The target is a helix-hairpin-helix DNA-binding motif class 1 domain-containing protein from a marine sediment metagenome.

Target sequence: MSNELERVSGIGPVSATNLNKAGVKTIEEIAVAKPEDLAWIKGIGIISARKIIENANDLLKLEKNIQLVLDSIKENVIK

Starting binder, a nanobody numbered sequentially along the chain: EVQLVESGGGLVQPGGSLRLSCAASGYSVSSYNHGWYRQAPGKGREFVAAILKDGLTNYADSVKGRFTISRDNSKNTVYLQMNSLRAEDTAVYYCAAKRRILSRETYWGQGTQVTVSS

The predicted pose of the binder on its target:
């Protein structure tokens, strides 16, 4: 079964399951986490935690930019 | 009221062992996630080990194979068994408790000193 957290580069199926079991369910939660807190999760070291947080932030920024473009198309205000 | 009291620190020779205890009150240890951190002089606080509500554990690479985190629900206590101690393990060790891994609220003990010296 797909897991929302797997959309973040660096989070595989096992890590996503472990995060969900620990009550972490959203990419937004990952994006604002401290690396040392993510390191509590088996399979996530401190170095990979930093990269995962960076990747989560990049993903959210990309999605926001896509939504802004879509909103602009709807409003016919793209120049 | 959530309280954590660490004990078991002391002076030990390299290669020796110590067992740290974190006695919890005001909650059941099975309802919280627990971790151990340590802070050496002149360094930041460093993650050591965690045991989650479901019993899953994780360790910093520097302590894997030497340290074991555990808990005893009947004694409402979390333990850190430290074997094959090295000089670089010298630090104040802190027990931490969180209801959720990413909670802003972390409960800390006062710390217990571990000194590894000849």
């Amino acid at each position: 079964m797909s897991n929302e957290l797997e959309r973040v580069s660096g989070i595989g199926p096992v890590s996503a399951t472990n995060l969900n079991k620990a009550g972490v369910k959203t990419i937004e939660e990952i994006a604002v986490a401290k690396p040392e807190d993510l390191a509590w999760i088996k399979g996530i070291g401190i170095i990979s935690a930093r990269k995962i947080i960076e990747n989560a932030n990049d993903l959210l920024k990309l999605e926001k930019n896509i939504q802004l473009v879509l909103d602009s198309i709807k409003e016919n205000v793209i120049k | 009221e959530v309280q954590l009291v660490e004990s078991g620190g002391g002076l030990v020779q390299p290669g020796g062992s110590l067992r740290l205890s974190c006695a919890a009150s005001g909650y059941s240890v099975s309802s919280y996630n627990h971790g151990w951190y340590r802070q050496a002089p002149g360094k930041g606080r460093e993650f050591v080990a965690a045991i989650l509500k479901d019993g899953l554990t994780n360790y910093a690479d520097s302590v894997k194979g030497r340290f074991t985190i555990s808990r005893d629900n009947s004694k409402n206590t979390v333990y850190l068994q430290m074997n094959s101690l090295r000089a670089e393990d010298t630090a104040v060790y802190y027990c931490a408790a969180k209801r959720r891994i990413l909670s802003r609220e972390t409960y800390w003990g006062q710390g217990t000193q571990v000194t590894v010296s000849s």

Everything below about structure and binding is computed; no assay has tested any of it.

## Trial 1: positions 57, 96 and 100

The first trial combines p.Thr57Asp in CDR2 with p.Ala96Gly and p.Arg100Asn in CDR3. Thr57 lightly contacts target Lys42, and Ala96 lightly contacts target Trp40. Arg100 does more: it forms a salt bridge with target Glu29 and hydrogen-bonds to the backbone of Gly23. Together in the binder, the three substitutions are predicted to weaken binding to the target. The variant has no reliable modelled pose, so its contacts cannot explain the result. One possible factor is that asparagine lacks the positive charge that arginine offers Glu29. The starting design remains the running best.

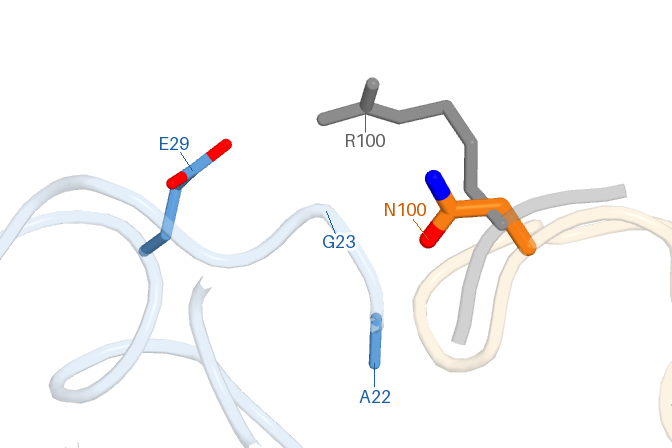
Close-up of p.Arg100Asn with target Ala22, Gly23 and Glu29; the old side chain is gray, the new one orange and the target residues blue. Each close-up shows one of several predicted models, with close polar atoms joined by dashes; the text goes by what most predictions agree on, which may be fewer bonds.

## Trial 2: positions 35, 50 and 58

The substitutions are p.Gly35Ala in CDR1, and p.Ala50Gln and p.Asn58Val in CDR2. Gly35 grazes target Trp40, and Ala50 packs against the same ring. Asn58 hydrogen-bonds to the backbone of target Ala39 and Ile41 and packs against Trp40, Ile41 and Lys42. Predicted affinity for the triple variant goes down sharply. The model again settles on no dependable pose. A plausible contributor is valine at position 58, whose side chain cannot form hydrogen bonds, though the trial does not separate the three changes. The running best is unchanged.

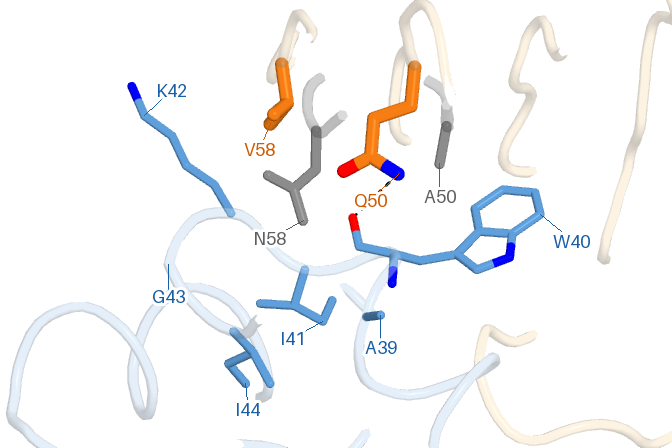
Close-up of p.Asn58Val and p.Ala50Gln with target residues 39 to 44.

## Trial 3: positions 102, 105 and 106

All three changes lie in CDR3: p.Leu102Phe, p.Glu105Ile and p.Thr106Met. Leu102 packs against target Val24, Glu29 and Ala33, while Glu105 and Thr106 have no steady contact with the target. The combined variant is likely a better binder than the running best, by prediction, and replaces it. Phe102 keeps the earlier contacts and extends to Ile30, Asp37 and Leu38. Ile105 now packs against Trp40, and the unchanged binder residue Ile101 gains contact with target Ile41. Met106 still touches nothing steadily. The likely reason is the added hydrophobic surface, but the shares of Phe102 and Ile105 remain unresolved.

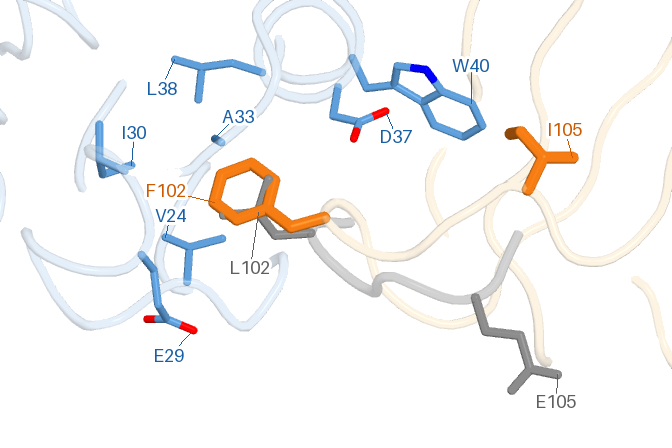
Close-up of p.Leu102Phe and p.Glu105Ile with target Val24, Glu29, Ile30, Ala33, Asp37, Leu38 and Trp40.

## Trial 4: positions 33, 35 and 54

This trial introduces p.Asn33Gly and p.Gly35Thr in CDR1 and p.Asp54Thr in CDR2. Asn33 packs against target Trp40, Gly35 only brushes it, and Asp54 lies lightly against target Lys21. Once the three substitutions are introduced, the interaction between this binder and the target is predicted to weaken greatly. No trustworthy pose is available for comparison. Glycine at position 33 has no side chain to cover Trp40, which may contribute, as may the bulkier threonine at 35. The running best stays in place.

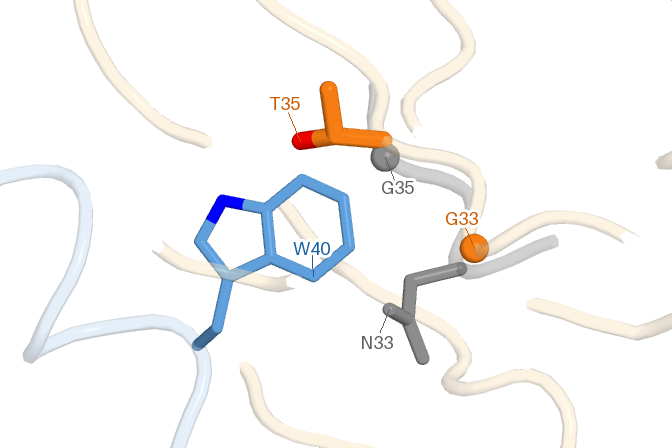
Close-up of p.Gly35Thr and p.Asn33Gly with target Trp40.

## Trial 5: positions 52 and 98

The pair is p.Leu52Val in CDR2 and p.Lys98Arg in CDR3. Leu52 packs against target Trp40; Lys98 does so too and forms a salt bridge with target Asp37. As far as binding the target goes, the pair is predicted to be detrimental. Arg98 retains both the salt bridge and the Trp40 contact, and Arg100 forms a salt bridge with Glu29. Val52, however, now only grazes Trp40. The shorter valine is therefore the likelier source of the loss, although neither change is tested alone. The running best is retained.

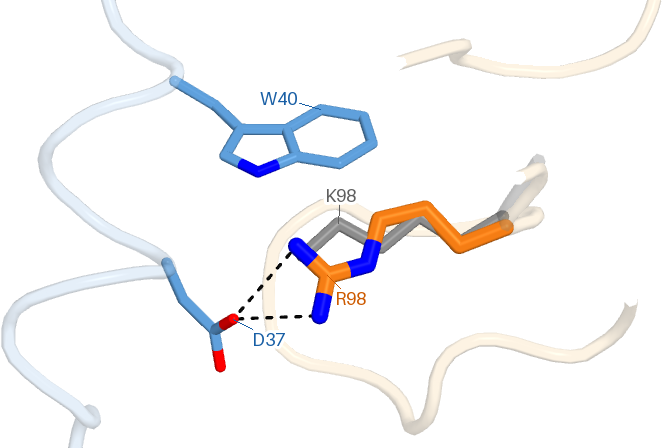
Close-up of p.Lys98Arg with target Asp37 and Trp40.

## Trial 6: positions 33, 54 and 56

Here p.Asn33His in CDR1 joins p.Asp54Asn and p.Leu56Asp in CDR2. Asn33 packs against target Trp40, Asp54 sits lightly against target Lys21, and Leu56 packs against target Asn18 and Lys42. In combination in the binder, these substitutions are predicted to strengthen binding to the target, and the variant becomes the running best. His33 still packs against Trp40, and Asn54 still touches Lys21 only lightly. Asp56 forms a new salt bridge with Lys21, Asn58 adds a hydrogen bond to the backbone of Gly43, and Phe102 loses Ile30. The opposite charges of Asp56 and Lys21 offer a reasonable explanation, without excluding the other changes.

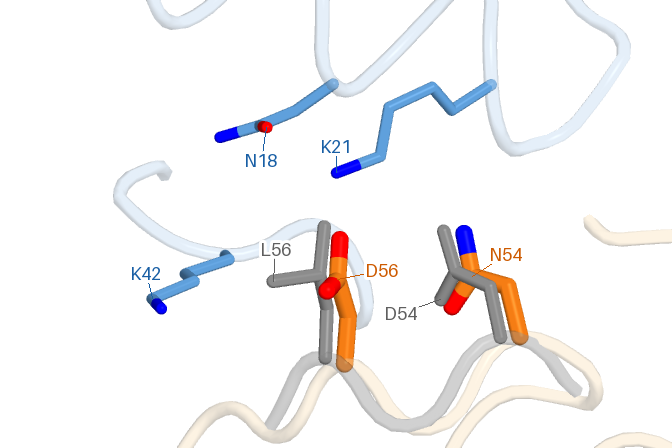
Close-up of p.Leu56Asp and p.Asp54Asn with target Asn18, Lys21 and Lys42.

## Trial 7: positions 57, 102 and 105

The substitutions are p.Thr57Gly in CDR2, and p.Phe102Tyr and p.Ile105Thr in CDR3. Thr57 lightly touches target Lys42. Phe102 packs against target Val24, Glu29, Ala33, Asp37 and Leu38, and Ile105 packs against Trp40. Predicted affinity for the variant goes down. Tyr102 gives up Asp37 but gains a hydrogen bond to the backbone of Glu29. Thr105 loses Trp40, which Met106 now contacts; Ile101 moves from Trp40 to Asp37, and the salt bridge between Asp56 and Lys21 disappears. Threonine, more polar than isoleucine, may suit the surroundings of Trp40 less well. The running best does not change.

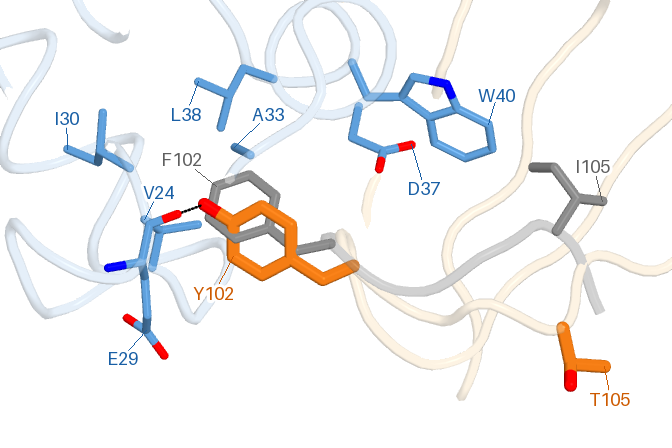
Close-up of p.Phe102Tyr and p.Ile105Thr with target Val24, Glu29, Ile30, Ala33, Asp37, Leu38 and Trp40.

## Trial 8: positions 34, 56 and 102

This set comprises p.His34Val in CDR1, p.Asp56Trp in CDR2 and p.Phe102His in CDR3. His34 brushes target Trp40, Asp56 forms the salt bridge with target Lys21, and Phe102 packs against target Val24, Glu29, Ala33, Asp37 and Leu38. The variant is likely a much poorer binder than the running best, which is kept. Its pose is too uncertain to read contacts from. Tryptophan at 56 removes the negative charge facing Lys21, a possible cause that the trial cannot isolate.

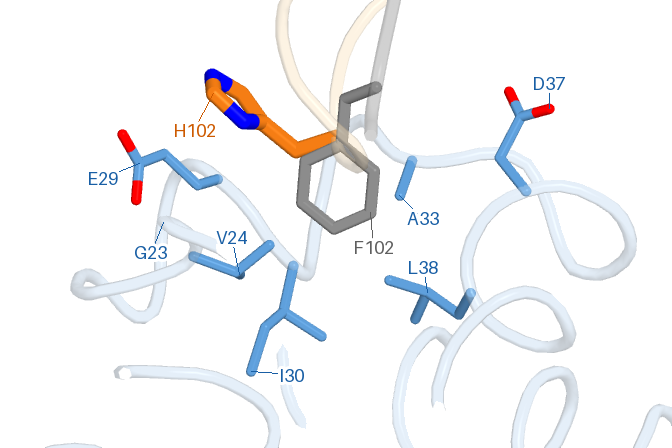
Close-up of p.Phe102His with target Gly23, Val24, Glu29, Ile30, Ala33, Asp37 and Leu38.

## Trial 9: positions 100, 105 and 106

Three CDR3 substitutions come together: p.Arg100Gly, p.Ile105Leu and p.Met106Ile. In the running best, Arg100 and Met106 have no steady contact with the target, whereas Ile105 packs against target Trp40. Once the set is introduced, the interaction between this binder and the target is predicted to persist essentially unaltered. None of the three new residues makes a steady contact, and Ile101 exchanges Trp40 for Asp37. The contacts do not show what offsets the lost packing on Trp40. The running best is carried forward without these changes.

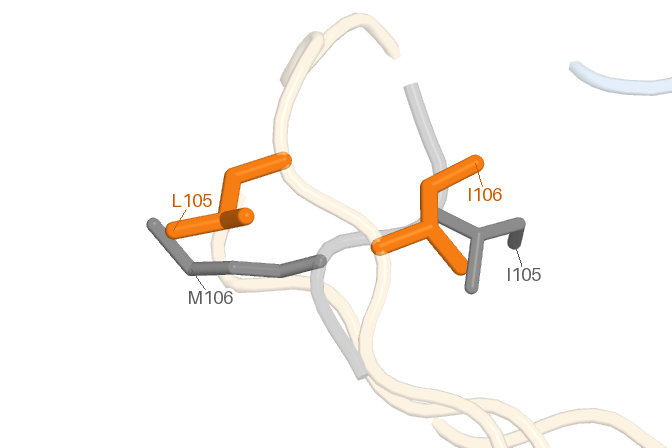
Close-up of p.Ile105Leu and p.Met106Ile, with the old binder laid onto the new pose and no target residue near enough to be drawn.

## Trial 10: positions 98, 101 and 102

The CDR3 substitutions are p.Lys98Arg, p.Ile101Val and p.Phe102Met. Lys98 forms a salt bridge with target Asp37 and packs against Trp40. Ile101 packs against target Ala22, Trp40 and Ile41, and Phe102 against Val24, Glu29, Ala33, Asp37 and Leu38. As far as binding the target goes, the combination is predicted to be roughly neutral. Arg98 preserves both Lys98 contacts, Val101 gives up only Ala22, and Met102 keeps Val24, Ala33 and Leu38. The salt bridge between Asp56 and Lys21 is lost. Each new side chain resembles the old in charge or hydrophobicity, which may explain the tolerance. The running best stands.

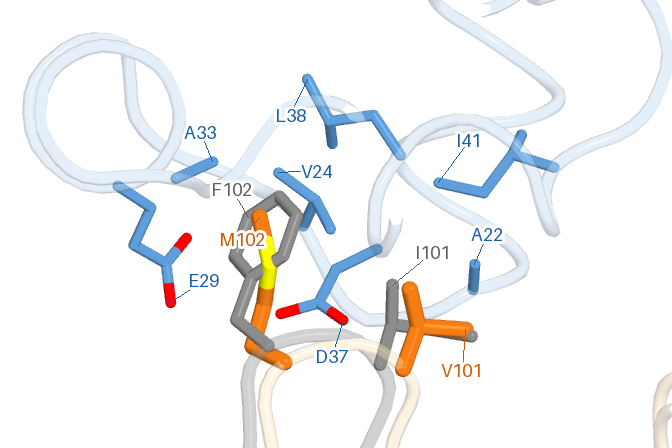
Close-up of p.Phe102Met and p.Ile101Val with target Ala22, Val24, Glu29, Ala33, Asp37, Leu38 and Ile41.

## Trial 11: positions 56 and 58

Two CDR2 residues change, through p.Asp56Phe and p.Asn58Lys. Asp56 forms a salt bridge with target Lys21. Asn58 hydrogen-bonds to the backbone of target Ala39, Ile41, Gly43 and Ile44 and packs against Ile41 and Lys42. Together in the binder, the two substitutions are predicted to weaken binding to the target severely. Phe56 packs against Asn18 and Lys21, and Lys58 keeps the backbone hydrogen bonds except that to Gly43. Elsewhere, Phe47 loses Ala39 and Ile101 loses Ala22 and Ile41, while Phe102 gains Ile30. Replacing a negative charge and adding a positive one beside target lysines is probably unfavorable. The running best remains.

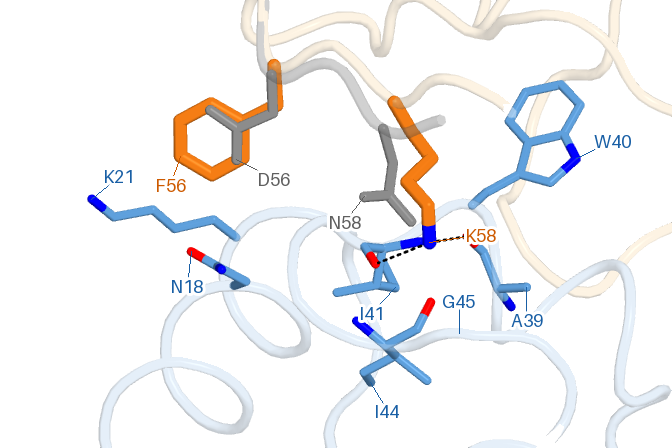
Close-up of p.Asn58Lys and p.Asp56Phe with target Asn18, Lys21, Ala39, Trp40, Ile41, Ile44 and Gly45.

## Trial 12: positions 31, 100 and 102

The trial joins p.Ser31Asp in CDR1 to p.Arg100Gly and p.Phe102Leu in CDR3. Ser31 and Arg100 have no steady target contact; Phe102 packs against target Val24, Glu29, Ala33, Asp37 and Leu38. Predicted affinity for the variant stays about the same. Asp31 and Gly100 remain free of steady contacts, and Leu102 keeps only Val24 and Glu29. Ile101 loses Ala22, and Ile105 loses Trp40. Leucine is still hydrophobic, which may limit the cost, but the contacts alone would suggest a loss. The running best is unaltered.

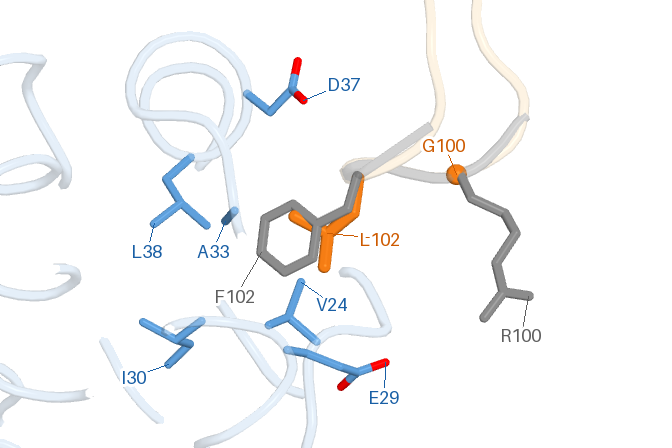
Close-up of p.Phe102Leu and p.Arg100Gly with target Val24, Glu29, Ile30, Ala33, Asp37 and Leu38.

## Trial 13: positions 35, 56 and 58

The substitutions are p.Gly35Ala in CDR1, and p.Asp56Glu and p.Asn58Thr in CDR2. Gly35 skims target Trp40, Asp56 forms a salt bridge with target Lys21, and Asn58 hydrogen-bonds to the backbone of Ala39, Ile41, Gly43 and Ile44. The variant is likely a far poorer binder than the running best, which is kept. Ala35 now packs against Trp40, but Glu56 lightly touches Lys42 and no longer pairs with Lys21. Thr58 hydrogen-bonds instead to the backbone of Trp40 and Lys42, and Phe47 loses Ala39. The smaller threonine may be a poor substitute for asparagine here.

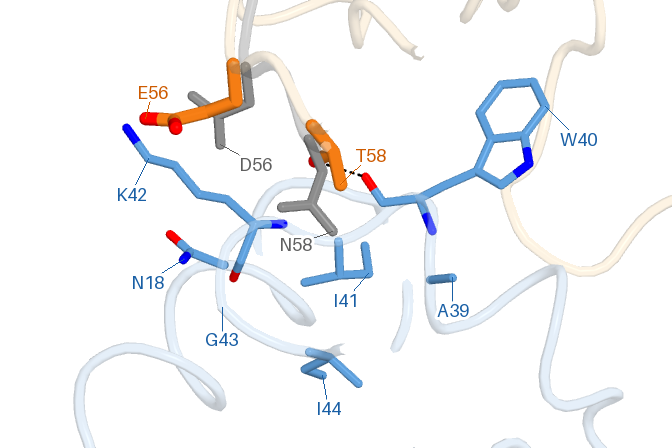
Close-up of p.Asn58Thr and p.Asp56Glu with target Asn18 and residues 39 to 44.

## Trial 14: positions 35, 52 and 58

This trial brings in p.Gly35Val in CDR1, and p.Leu52Thr and p.Asn58Asp in CDR2. Gly35 lightly meets target Trp40, and Leu52 packs against it. Asn58 holds the backbone of target Ala39, Ile41, Gly43 and Ile44 through hydrogen bonds. Once the three are introduced, the interaction between this binder and the target is predicted to weaken drastically. No firm pose shows how. Threonine at 52 is smaller and more polar than leucine, so poorer packing on Trp40 is one possibility among several. The running best persists.

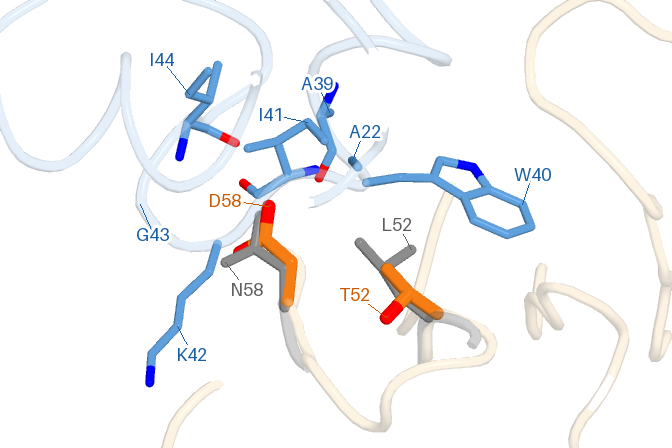
Close-up of p.Asn58Asp and p.Leu52Thr, the variant laid onto the earlier design's pose, with target Ala22 and residues 39 to 44.

## Trial 15: positions 99 and 100

Two neighboring CDR3 residues change: p.Arg99Pro and p.Arg100Gly. Neither arginine has a steady contact with the target in the running best. As far as binding the target goes, the pair is predicted to be beneficial, and the variant becomes the running best. Pro99 and Gly100 themselves touch nothing steadily. Asn54 gains a hydrogen bond to the backbone of target Lys21, and Ile101 gains Asp37 but loses Trp40; Phe47 loses Ala39, and Phe102 loses Asp37. Proline restricts the backbone, so an altered loop shape is a tentative explanation.

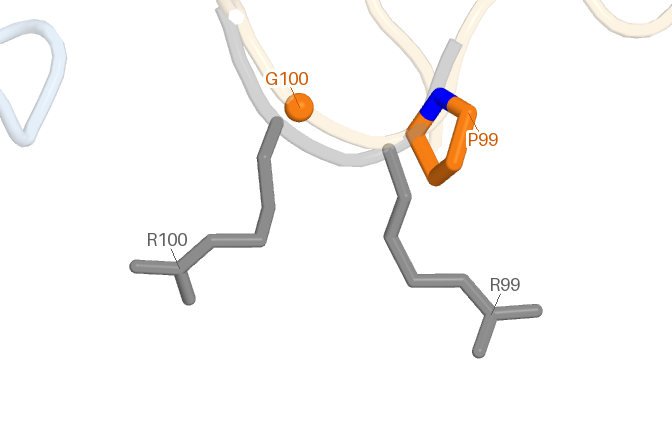
Close-up of p.Arg100Gly and p.Arg99Pro, with no target residue near enough to be drawn.

## Trial 16: positions 54, 102 and 105

The set is p.Asn54Asp in CDR2, with p.Phe102Leu and p.Ile105Glu in CDR3. Asn54 hydrogen-bonds to the backbone of target Lys21, Phe102 packs against target Val24, Glu29, Ala33 and Leu38, and Ile105 packs against Trp40. Together in the binder, the substitutions are predicted to weaken binding to the target. Asp54 forms a salt bridge with Lys21, but Leu102 loses Leu38 and Glu105 loses Trp40. Ile101 regains Trp40 and gives up Ala22. Placing a charged side chain where isoleucine packed on Trp40 is a likely contributor. The running best is retained.

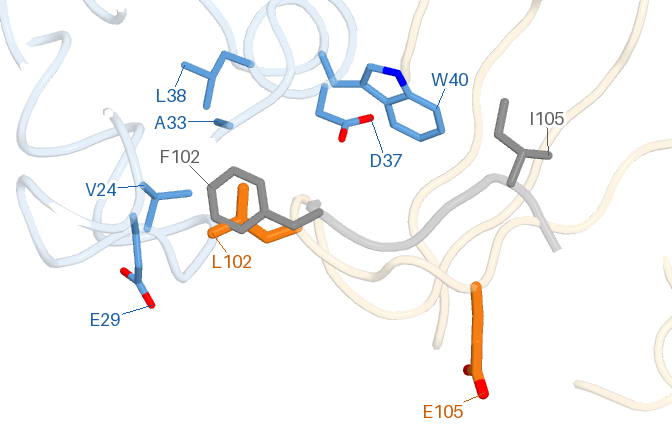
Close-up of p.Phe102Leu and p.Ile105Glu with target Val24, Glu29, Ala33, Asp37, Leu38 and Trp40.

## Trial 17: positions 56 and 101

The pair is p.Asp56Tyr in CDR2 and p.Ile101Leu in CDR3. Asp56 forms a salt bridge with target Lys21 and packs against Lys42; Ile101 packs against target Ala22, Asp37 and Ile41. Predicted affinity for the double variant goes down steeply. The modelled pose is too unsure to interpret. Tyrosine lacks the negative charge of aspartate, which may matter beside two lysines, though the leucine could also contribute. The running best is unchanged.

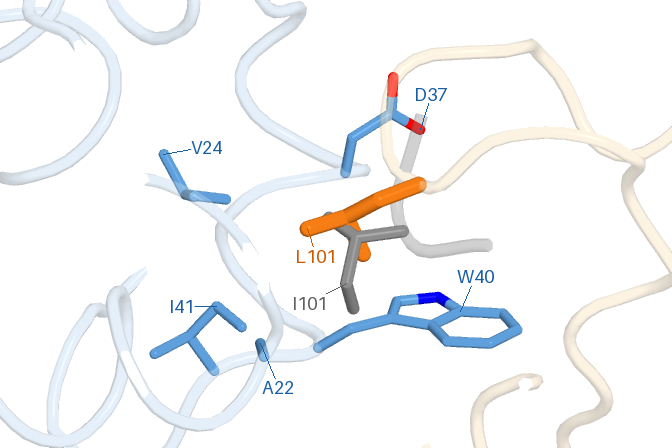
Close-up of p.Ile101Leu with target Ala22, Val24, Asp37, Trp40 and Ile41.

## Trial 18: positions 56 and 102

The substitutions are p.Asp56Glu in CDR2 and p.Phe102Glu in CDR3. Asp56 pairs with target Lys21 and packs against Lys42, while Phe102 packs against target Val24, Glu29, Ala33 and Leu38. The double variant is likely a much poorer binder than the running best. It, too, lacks a confident pose. Glutamate at 102 would bring a negative charge towards target Glu29 and replace a hydrophobic side chain, a plausible source of the loss.

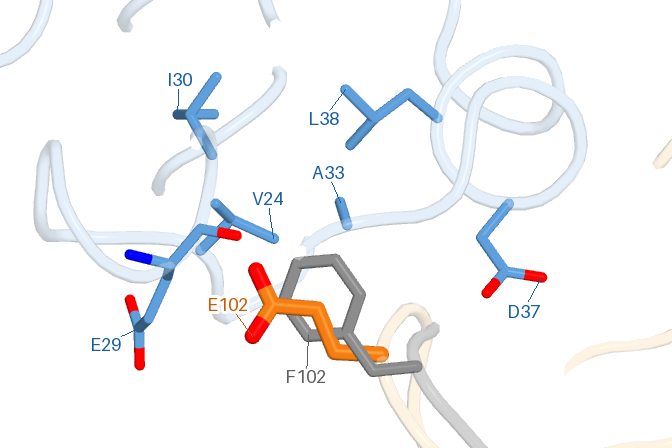
Close-up of p.Phe102Glu with target Val24, Glu29, Ile30, Ala33, Asp37 and Leu38.

## The overall best design

The overall best is the variant from Trial 15, predicted to bind far better than the starting design. It carries p.Asn33His, p.Asp54Asn, p.Leu56Asp, p.Arg99Pro, p.Arg100Gly, p.Leu102Phe, p.Glu105Ile and p.Thr106Met.

Final binder sequence: EVQLVESGGGLVQPGGSLRLSCAASGYSVSSYHHGWYRQAPGKGREFVAAILKNGDTNYADSVKGRFTISRDNSKNTVYLQMNSLRAEDTAVYYCAAKPGIFSRIMYWGQGTQVTVSS

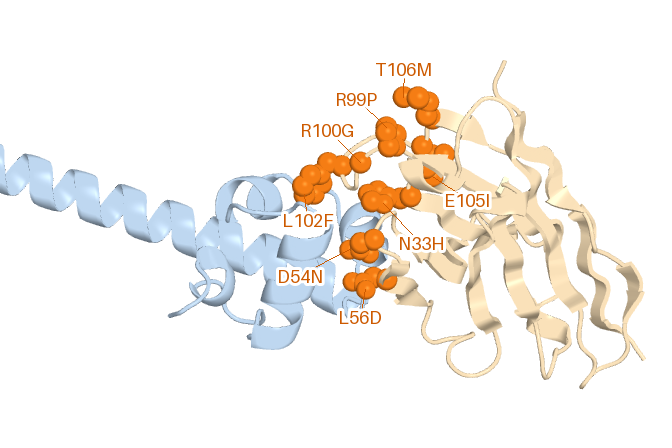
The whole final complex, with the target pale blue, the binder pale orange and the side chains that differ from the start shown as orange spheres.

## What this target wants from a binder

The predictions favor a binder that surrounds target Trp40. In the final model, His33, Tyr37, Phe47, Ala50, Leu52, Asn58, Lys98 and Ile105 all pack against it, and Tyr37 also hydrogen-bonds to it. Position 52 appears to need a full-sized aliphatic side chain, since valine and threonine both occur in losing combinations. Position 105 favors a hydrophobic residue: leucine is tolerated in company, whereas threonine and glutamate accompany losses. Gly35 is best left alone, as every set that replaces it fares far worse.

Asn58 is the clearest polar requirement. Its side chain hydrogen-bonds to the backbone of the Ala39 to Ile44 stretch, and valine, lysine, threonine and aspartate all appear in strongly losing sets. Asp56 suits target Lys21 and Lys42; aromatic replacements and even glutamate accompany large losses, so negative charge alone seems insufficient. At position 98, a positive charge facing Asp37 is favored, and arginine preserves the contacts.

Position 102 calls for a hydrophobic side chain against Val24, Ala33 and Leu38. Phenylalanine is the predicted choice, methionine and leucine can be tolerated, and histidine or glutamate is best avoided. Proline and glycine at 99 and 100 are favored as a pair, without direct contacts to explain why. Because every trial changes several residues together, these preferences remain inferences rather than isolated effects.